Designing a minibinder against a periplasmic heavy metal sensor

The target is a periplasmic heavy metal sensor from Gammaproteobacteria, or possibly one domain of it. The site is a mostly helical surface where methionine, leucine and valine side chains lie among many lysines and arginines.

Target sequence: MKKIVCSALMLLFAFGSVHAADMDKAKLMAAVKHAHPLPNLMRVIVKNQDMLALSEEQKQSVADWMEKHRPIVKELAMSIRDGEKALHEAALNGATKEEMMAKLDELLKKRREIAELKIDCRDTMRNLLGYDKLQEVLELYKDM

The starting binder, a helical protein of 74 residues: MDEELKKLLEENFGDPDKLADFIEFFKDKGGTVQELLDLIEEVGAENNIDVESLTDFIQWYTLEELAKIFRAAR

The predicted pose of the binder on its target:
Amino acid sequence: MKKIVCSALMLLFAFGSVHAADMDKAKLMAAVKHAHPLPNLMRVIVKNQDMLALSEEQKQSVADWMEKHRPIVKELAMSIRDGEKALHEAALNGATKEEMMAKLDELLKKRREIAELKIDCRDTMRNLLGYDKLQEVLELYKDM
Amino acid sequence: MDEELKKLLEENFGDPDKLADFIEFFKDKGGTVQELLDLIEEVGAENNIDVESLTDFIQWYTLEELAKIFRAAR
């Protein structure tokens, strides 16, 4: 038993530097998955405003919407990251099922809030840009 | 896009402290969040890494805020 565990640790050490780098990247990417699985349409719109031929009024409306929602998105994204970390640590530190389910419920509530914001973003952009331009945004996203 | 900047980002991509160092360097050179997003997307495409969640996060913050966030994440 001890010999087998030591051998497994030596194998993990031999691949550890490459595996550890992959784990660090995966850990970073997991920490920023606040809005998964909804698509990031705002990035596509902002990046392609000239290709989409947005008017100056449309560009300003998109910017205004983003600035209005920036504080809420920042708070939700950080709360989700911190809540996931807290739930993870609770699981490792002997928290009860009731304690962990309560943390999970708060986390899911915040994920629902960011998802609603993403859906409202799409619908608002449809109203601001019009149906045809939103369809162009969706095609640009799919081609990414 | 500056090939040296892409290479530096690639080297630091998976380490929060090194990513924070890159972001502070990029900010000190006059970089913008939009330029950082472009750079991340290029690096992701070249390395077959899906960076959508990362850019979805980054797009809402300043470079100063991002450096602090990533330094605290280790």

Every structure and binding outcome here comes from computational prediction, and none has been measured. Each mutant is made from and compared with the current lead, initially the starting binder, and its substitutions are kept only where stated.

1. E41D shortens a glutamate in binder helix 3 that forms salt bridges with target Arg43 and Lys47. Predicted affinity is essentially unchanged, and Glu41 stays. Aspartate makes the same bridges, so charge seems to matter more than reach here.

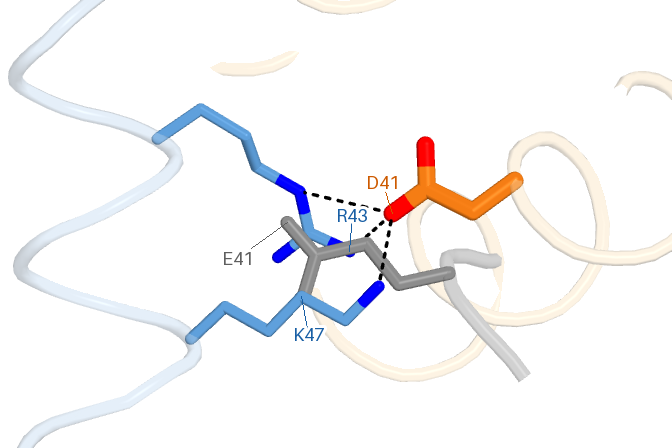
E41D beside target Arg43 and Lys47, with the old side chain gray, the new one orange and target residues blue. Here and below, any dashes link polar atoms that lie close in one sampled model; only those that persist from model to model count as bonds in the text.

2. Q59R replaces a helix 4 glutamine that hydrogen bonds to target Asn40. The result is a large predicted loss. The binder cannot be placed reliably, so there are no new contacts to inspect. A longer, positive side chain may be crowded or repelled near target Arg43.

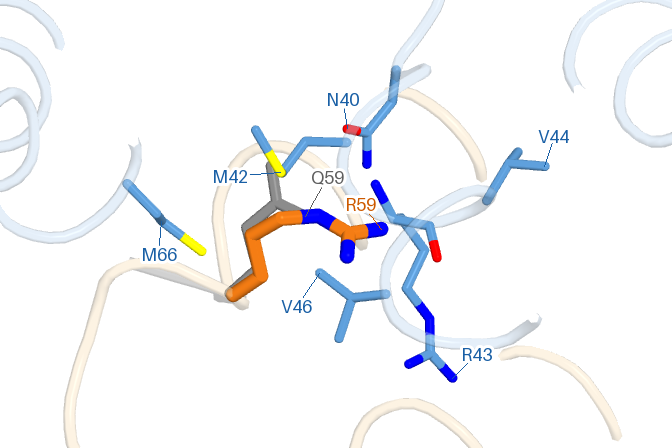
Q59R overlaid on the earlier pose, near target Asn40, Met42 and Arg43.

3. F13L, E52F and F57R come together. Binder Phe13, in helix 1, rests against target Lys25. In helix 4, Glu52 hydrogen bonds to target Tyr141 and the Asn40 backbone, while Phe57 sits among target Val32, His34, Ala77 and Met78. The mutant scores far below the current lead, with no dependable binding geometry. Putting arginine into a largely nonpolar patch is a plausible cause, though it is not isolated.

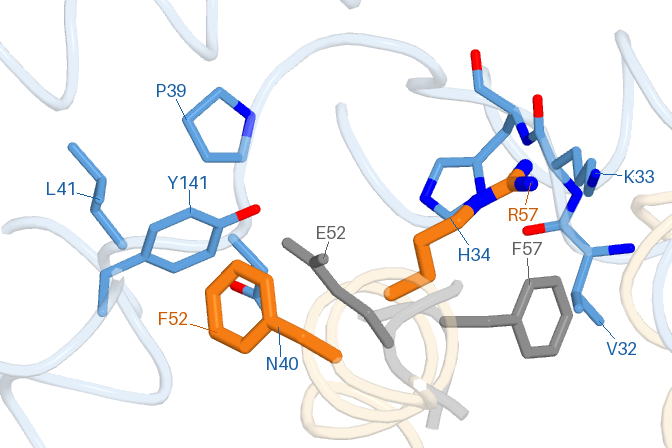
E52F and F57R overlaid on the earlier pose, near target Val32, His34, Asn40 and Tyr141.

4. G14F changes a loop glycine that grazes target Asp24 and Lys25, and E52F removes the glutamate bonded to target Asn40 and Tyr141. Predicted affinity decreases. The binder shifts, with Phe14 against target Asp24 and Lys25, and Phe52 against target Tyr141 and Met144. The added packing probably fails to repay the lost hydrogen bonds, although losing a flexible glycine could also matter.

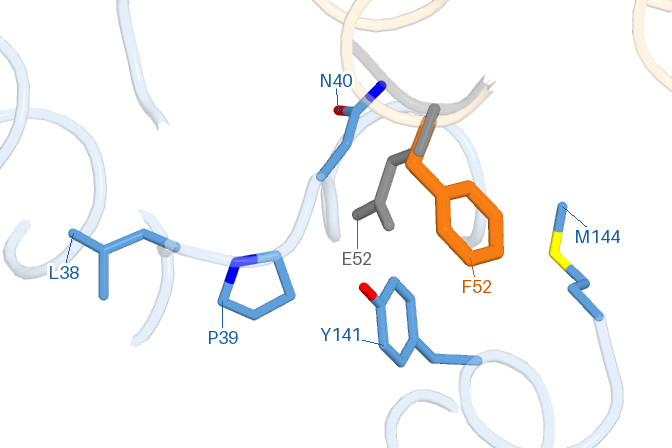
E52F with target Asn40, Tyr141 and Met144.

5. F57M exchanges the ring lying among target Val32, His34, Ala77 and Met78 for a flexible chain. This is predicted to diminish binding. The binder moves, and its methionine meets target Val5 instead. The original patch appears to need the ring's shape as well as its hydrophobicity.

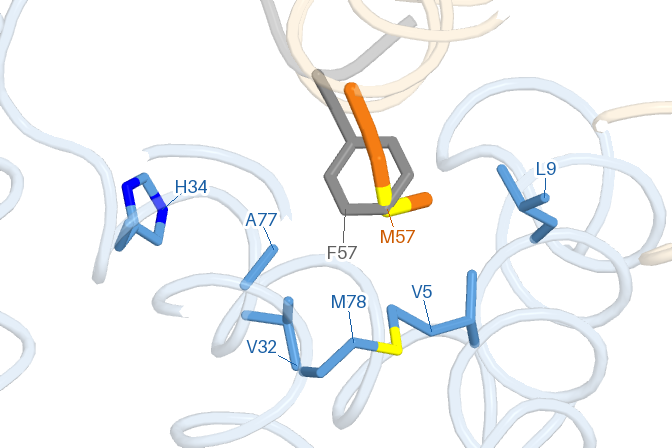
F57M with target Val5, Val32, His34, Ala77 and Met78.

6. D56G removes a helix 4 side chain that touches target His34 and Asn40 and pairs with target Lys118. A predicted loss follows. Glycine only brushes target Asn40, and binder Ser53 loses its packing too. Both the missing salt bridge and glycine's tendency to loosen helices could contribute.

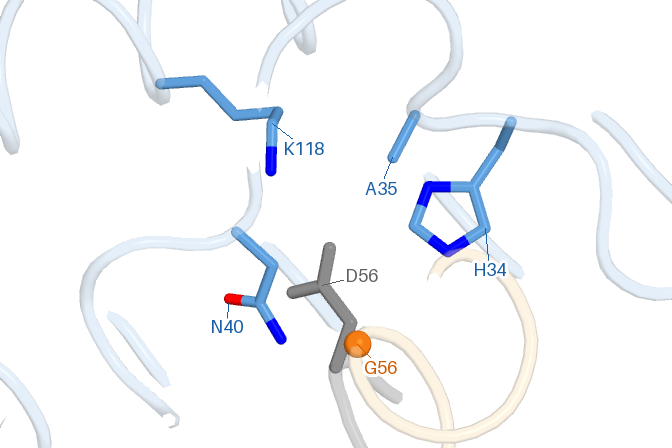
D56G with target His34, Asn40 and Lys118.

7. L19D puts an acid in helix 2, where leucine lightly touches target Leu28. It scores below the current lead. The binder docks differently, with its Asp19 against target Leu11. Since the leucine makes so little contact, its main job may be supporting the binder's own fold.

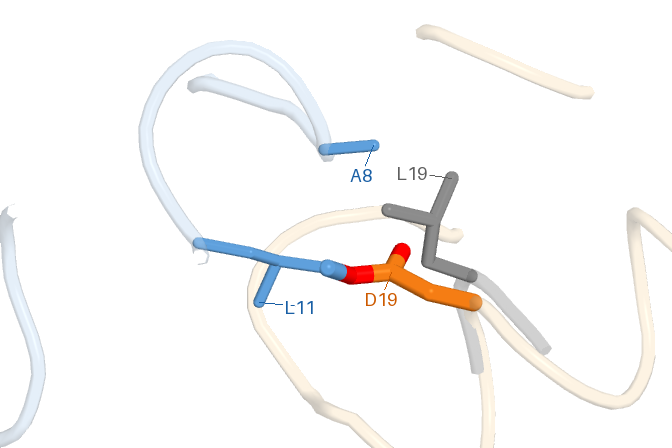
L19D near target Ala8 and Leu11, with the old binder overlaid on the new pose.

8. E41Y, E52M and E65K each replace a glutamate. Binder Glu41 pairs with target Arg43 and Lys47, binder Glu52 bonds to target Asn40 and Tyr141, and binder Glu65, in helix 5, pairs with target Lys74. Predicted affinity decreases sharply, and no trustworthy complex emerges. Stripping acids and adding a lysine likely spoils the charge match with this basic site.

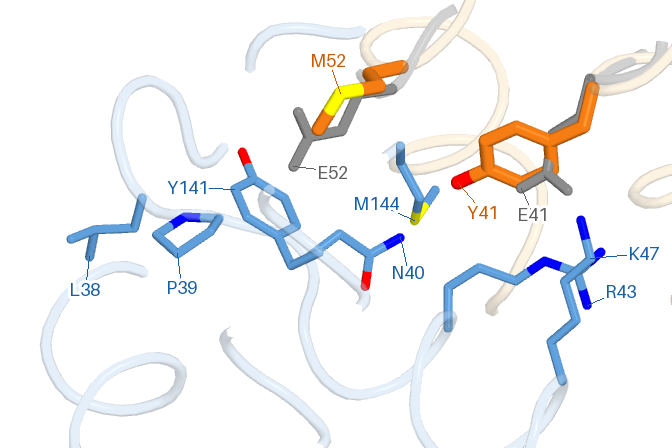
E52M and E41Y overlaid on the earlier pose, near target Asn40, Arg43, Lys47 and Tyr141.

9. Q59W replaces the glutamine bonded to target Asn40, while I69Q replaces a helix 5 isoleucine resting on target Met78. The pair is predicted to diminish binding greatly, leaving the binder's placement uncertain. As with arginine, position 59 may lack room for tryptophan, but a polar group facing target Met78 could also be responsible.

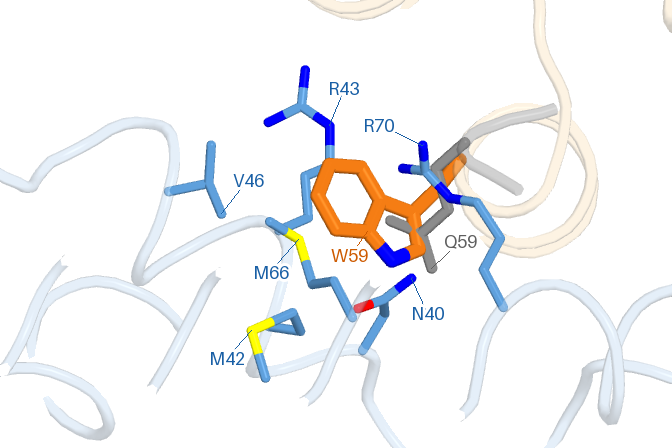
Q59W with target Asn40, Met42, Arg43 and Met66.

10. F13M alters the residue lying against target Lys25, and Q34E alters a helix 3 glutamine hydrogen bonded to target Arg43. The outcome is a predicted gain, and both join the current lead. Binder Met13 keeps its predecessor's contact, while Glu34 turns the hydrogen bond into a salt bridge. That charge pair is the likelier explanation, though neither substitution is tested alone.

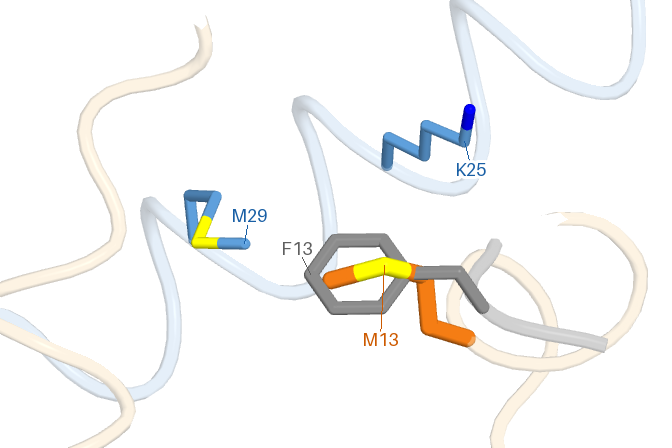
F13M with target Lys25 and Met29.

11. Y61F takes the hydroxyl off a loop tyrosine that leans on target Lys74 and hydrogen bonds to its backbone. Predicted affinity increases, so Phe61 is kept. The ring now contacts target Met78 as well as Lys74, and binder Gln59 gains a backbone hydrogen bond with target Arg70. Better nonpolar packing apparently outweighs the bond given up.

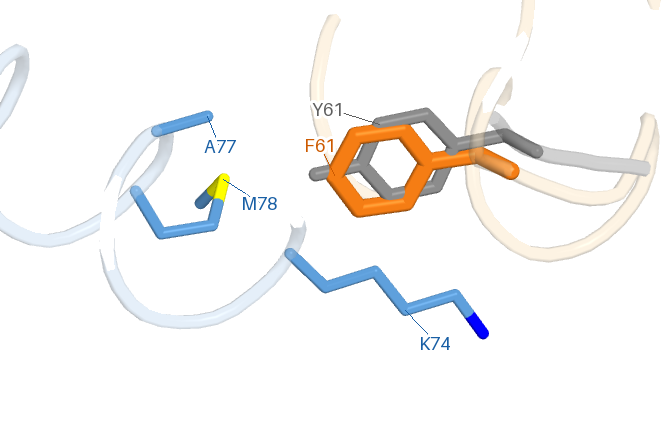
Y61F with target Lys74, Ala77 and Met78.

12. E10D, L37A and S53P fall in helices 1, 3 and 4. The glutamate hardly reaches target Lys25, the leucine lies against target Arg43, and the serine touches target Val32 and Lys33. This mutant scores above the current lead and replaces it. Binder Asp10 makes a salt bridge and a backbone hydrogen bond with target Lys25, and binder Pro53 meets target Met29 and Lys33. Binder Ala37 nearly loses contact, while nearby Glu34 reaches target Val46. The new bonds may drive the gain, or proline may steady the start of its helix.

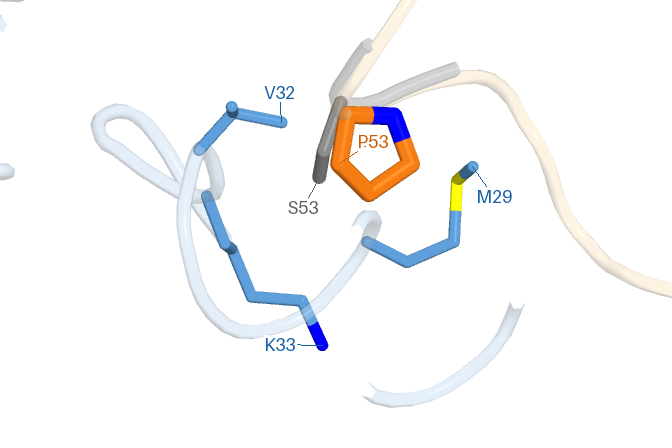
S53P with target Met29, Val32 and Lys33.

13. A37I, D56E and E65S change the alanine skimming target Arg43, the aspartate paired with target Lys118, and the glutamate paired with target Lys74. There is a large predicted loss. Binder Ile37 restores packing with target Arg43 and binder Glu56 keeps the aspartate's contacts, but Ser65 has no lasting partner. The broken bridge to target Lys74 is the visible suspect, although strain from the larger side chains is also possible.

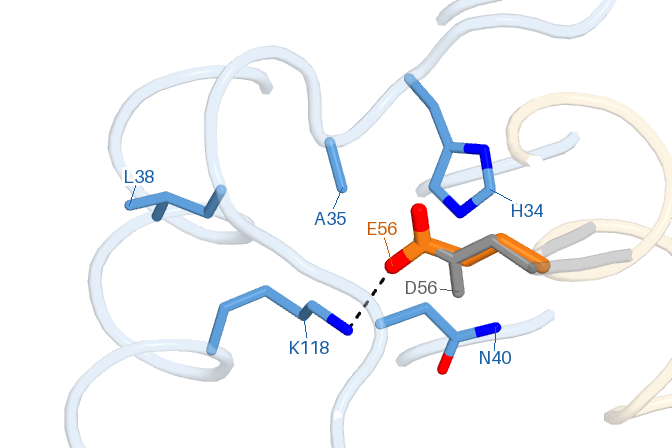
D56E with target His34, Asn40 and Lys118.

14. I49E and D50Y alter neighboring loop residues, the first resting on target Lys25 and the second grazing target Met29. Together they are predicted to diminish binding. The tyrosine lies against both target residues, the glutamate makes little contact, and binder Asp10 and Met13 lose their hold on target Lys25. The ring may displace better partners for that lysine.

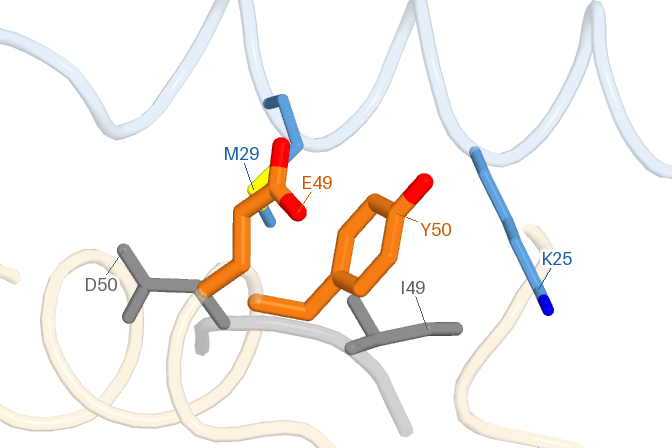
D50Y and I49E with target Lys25 and Met29.

15. I49L swaps the isoleucine on target Lys25 for its isomer. It scores about level with the current lead and is not kept. Leucine holds that contact and adds target Met29, suggesting that either aliphatic shape will do.

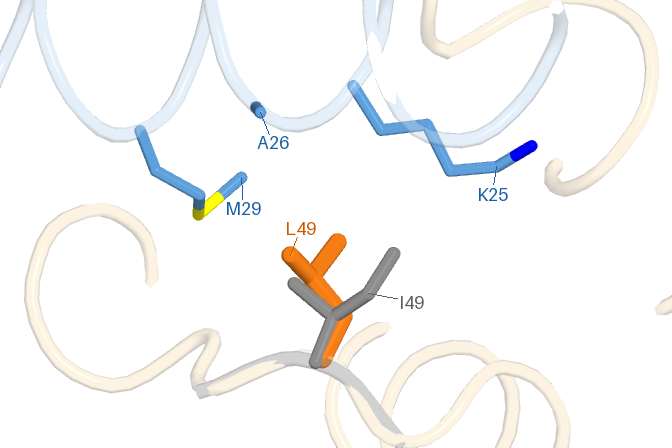
I49L with target Lys25, Ala26 and Met29.

16. I49L, at that same contact with target Lys25, is combined with I58A, which trims a helix 4 residue lacking a consistent target partner. Predicted affinity holds steady, and neither is adopted. The leucine again touches target Lys25 and Met29, while the alanine stays off the interface, so bulk at binder position 58 seems dispensable.

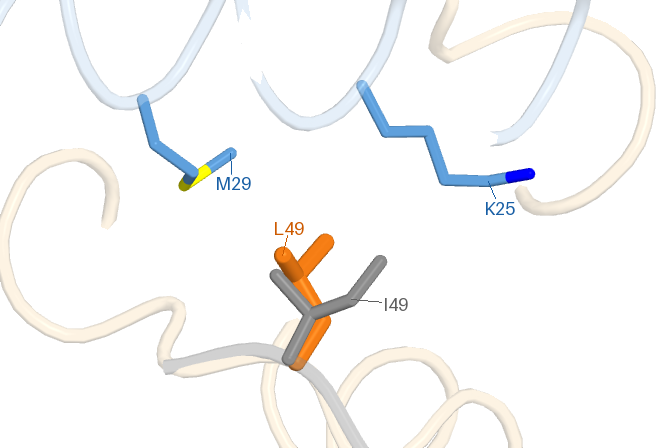
I49L beside target Lys25 and Met29.

17. L19R puts a positive charge where leucine just reaches target Leu28. Predicted affinity decreases. Arginine makes fuller contact with that residue, but binder Asp10 loses its backbone hydrogen bond and Met13 its packing with target Lys25, and binder Glu34 leaves target Val46. With both charges disfavored, position 19 probably needs a nonpolar residue to keep the binder's helices arranged.

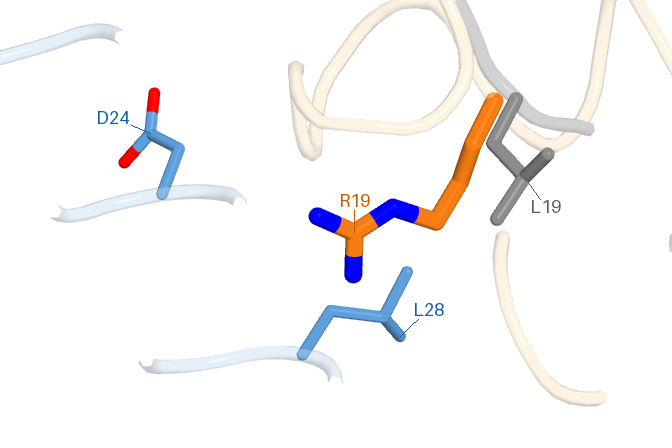
L19R with target Asp24 and Leu28.

18. D10L, L54Y and F61D replace the aspartate bonded to target Lys25, a helix 4 leucine among target Leu28, Met29 and Val32, and the ring on target Lys74 and Met78. The mutant scores far below the current lead and cannot be docked with confidence. A lost salt bridge, crowding by tyrosine and a charge on a nonpolar surface could each play a part.

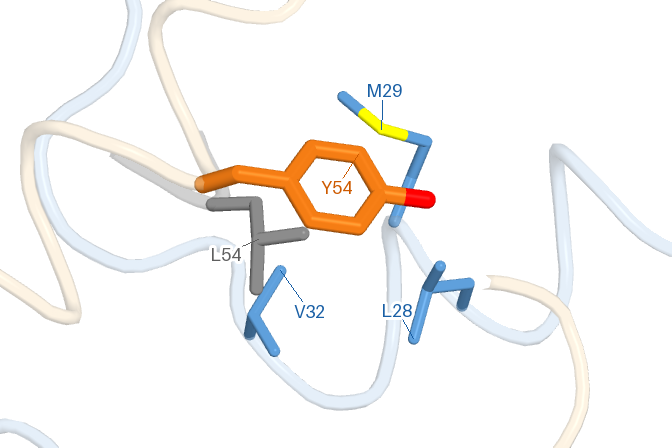
L54Y with target Leu28, Met29 and Val32.

The best design overall is mutant 12, which carries E10D, F13M, Q34E, L37A, S53P and Y61F. It shows a large predicted gain over the start and has a confidently modelled interface.

Final sequence: MDEELKKLLDENMGDPDKLADFIEFFKDKGGTVEELADLIEEVGAENNIDVEPLTDFIQWFTLEELAKIFRAAR

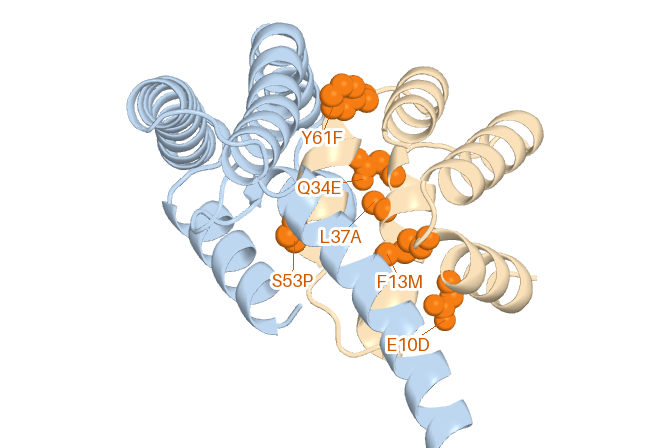
The final complex, with the target pale blue, the binder pale orange and side chains that differ from the start as orange spheres.

The predictions favor a nonpolar center built around binder helix 4. That means leucine at 54 against target Leu28, Met29 and Val32, an aromatic ring at 57 between target Val32 and Met78, and phenylalanine rather than tyrosine at 61. Binder Trp60 also lies against target Met66, Arg70 and Val73, though it is never varied. Alongside these, binder Glu52 and Gln59 supply hydrogen bonds around target Asn40.

Around that center, the predictions favor acids facing the target's basic residues: binder position 10 for Lys25, positions 34, 38 and 41 for Arg43, 41 also for Lys47, 56 for Lys118, and 65 for Lys74. Either acid serves at 41, and either leucine or isoleucine at 49. They disfavor charge at 19, glycine at 56, methionine at 57 and bulky replacements at 59, as well as combinations that remove the paired acids or put polar groups on the nonpolar center.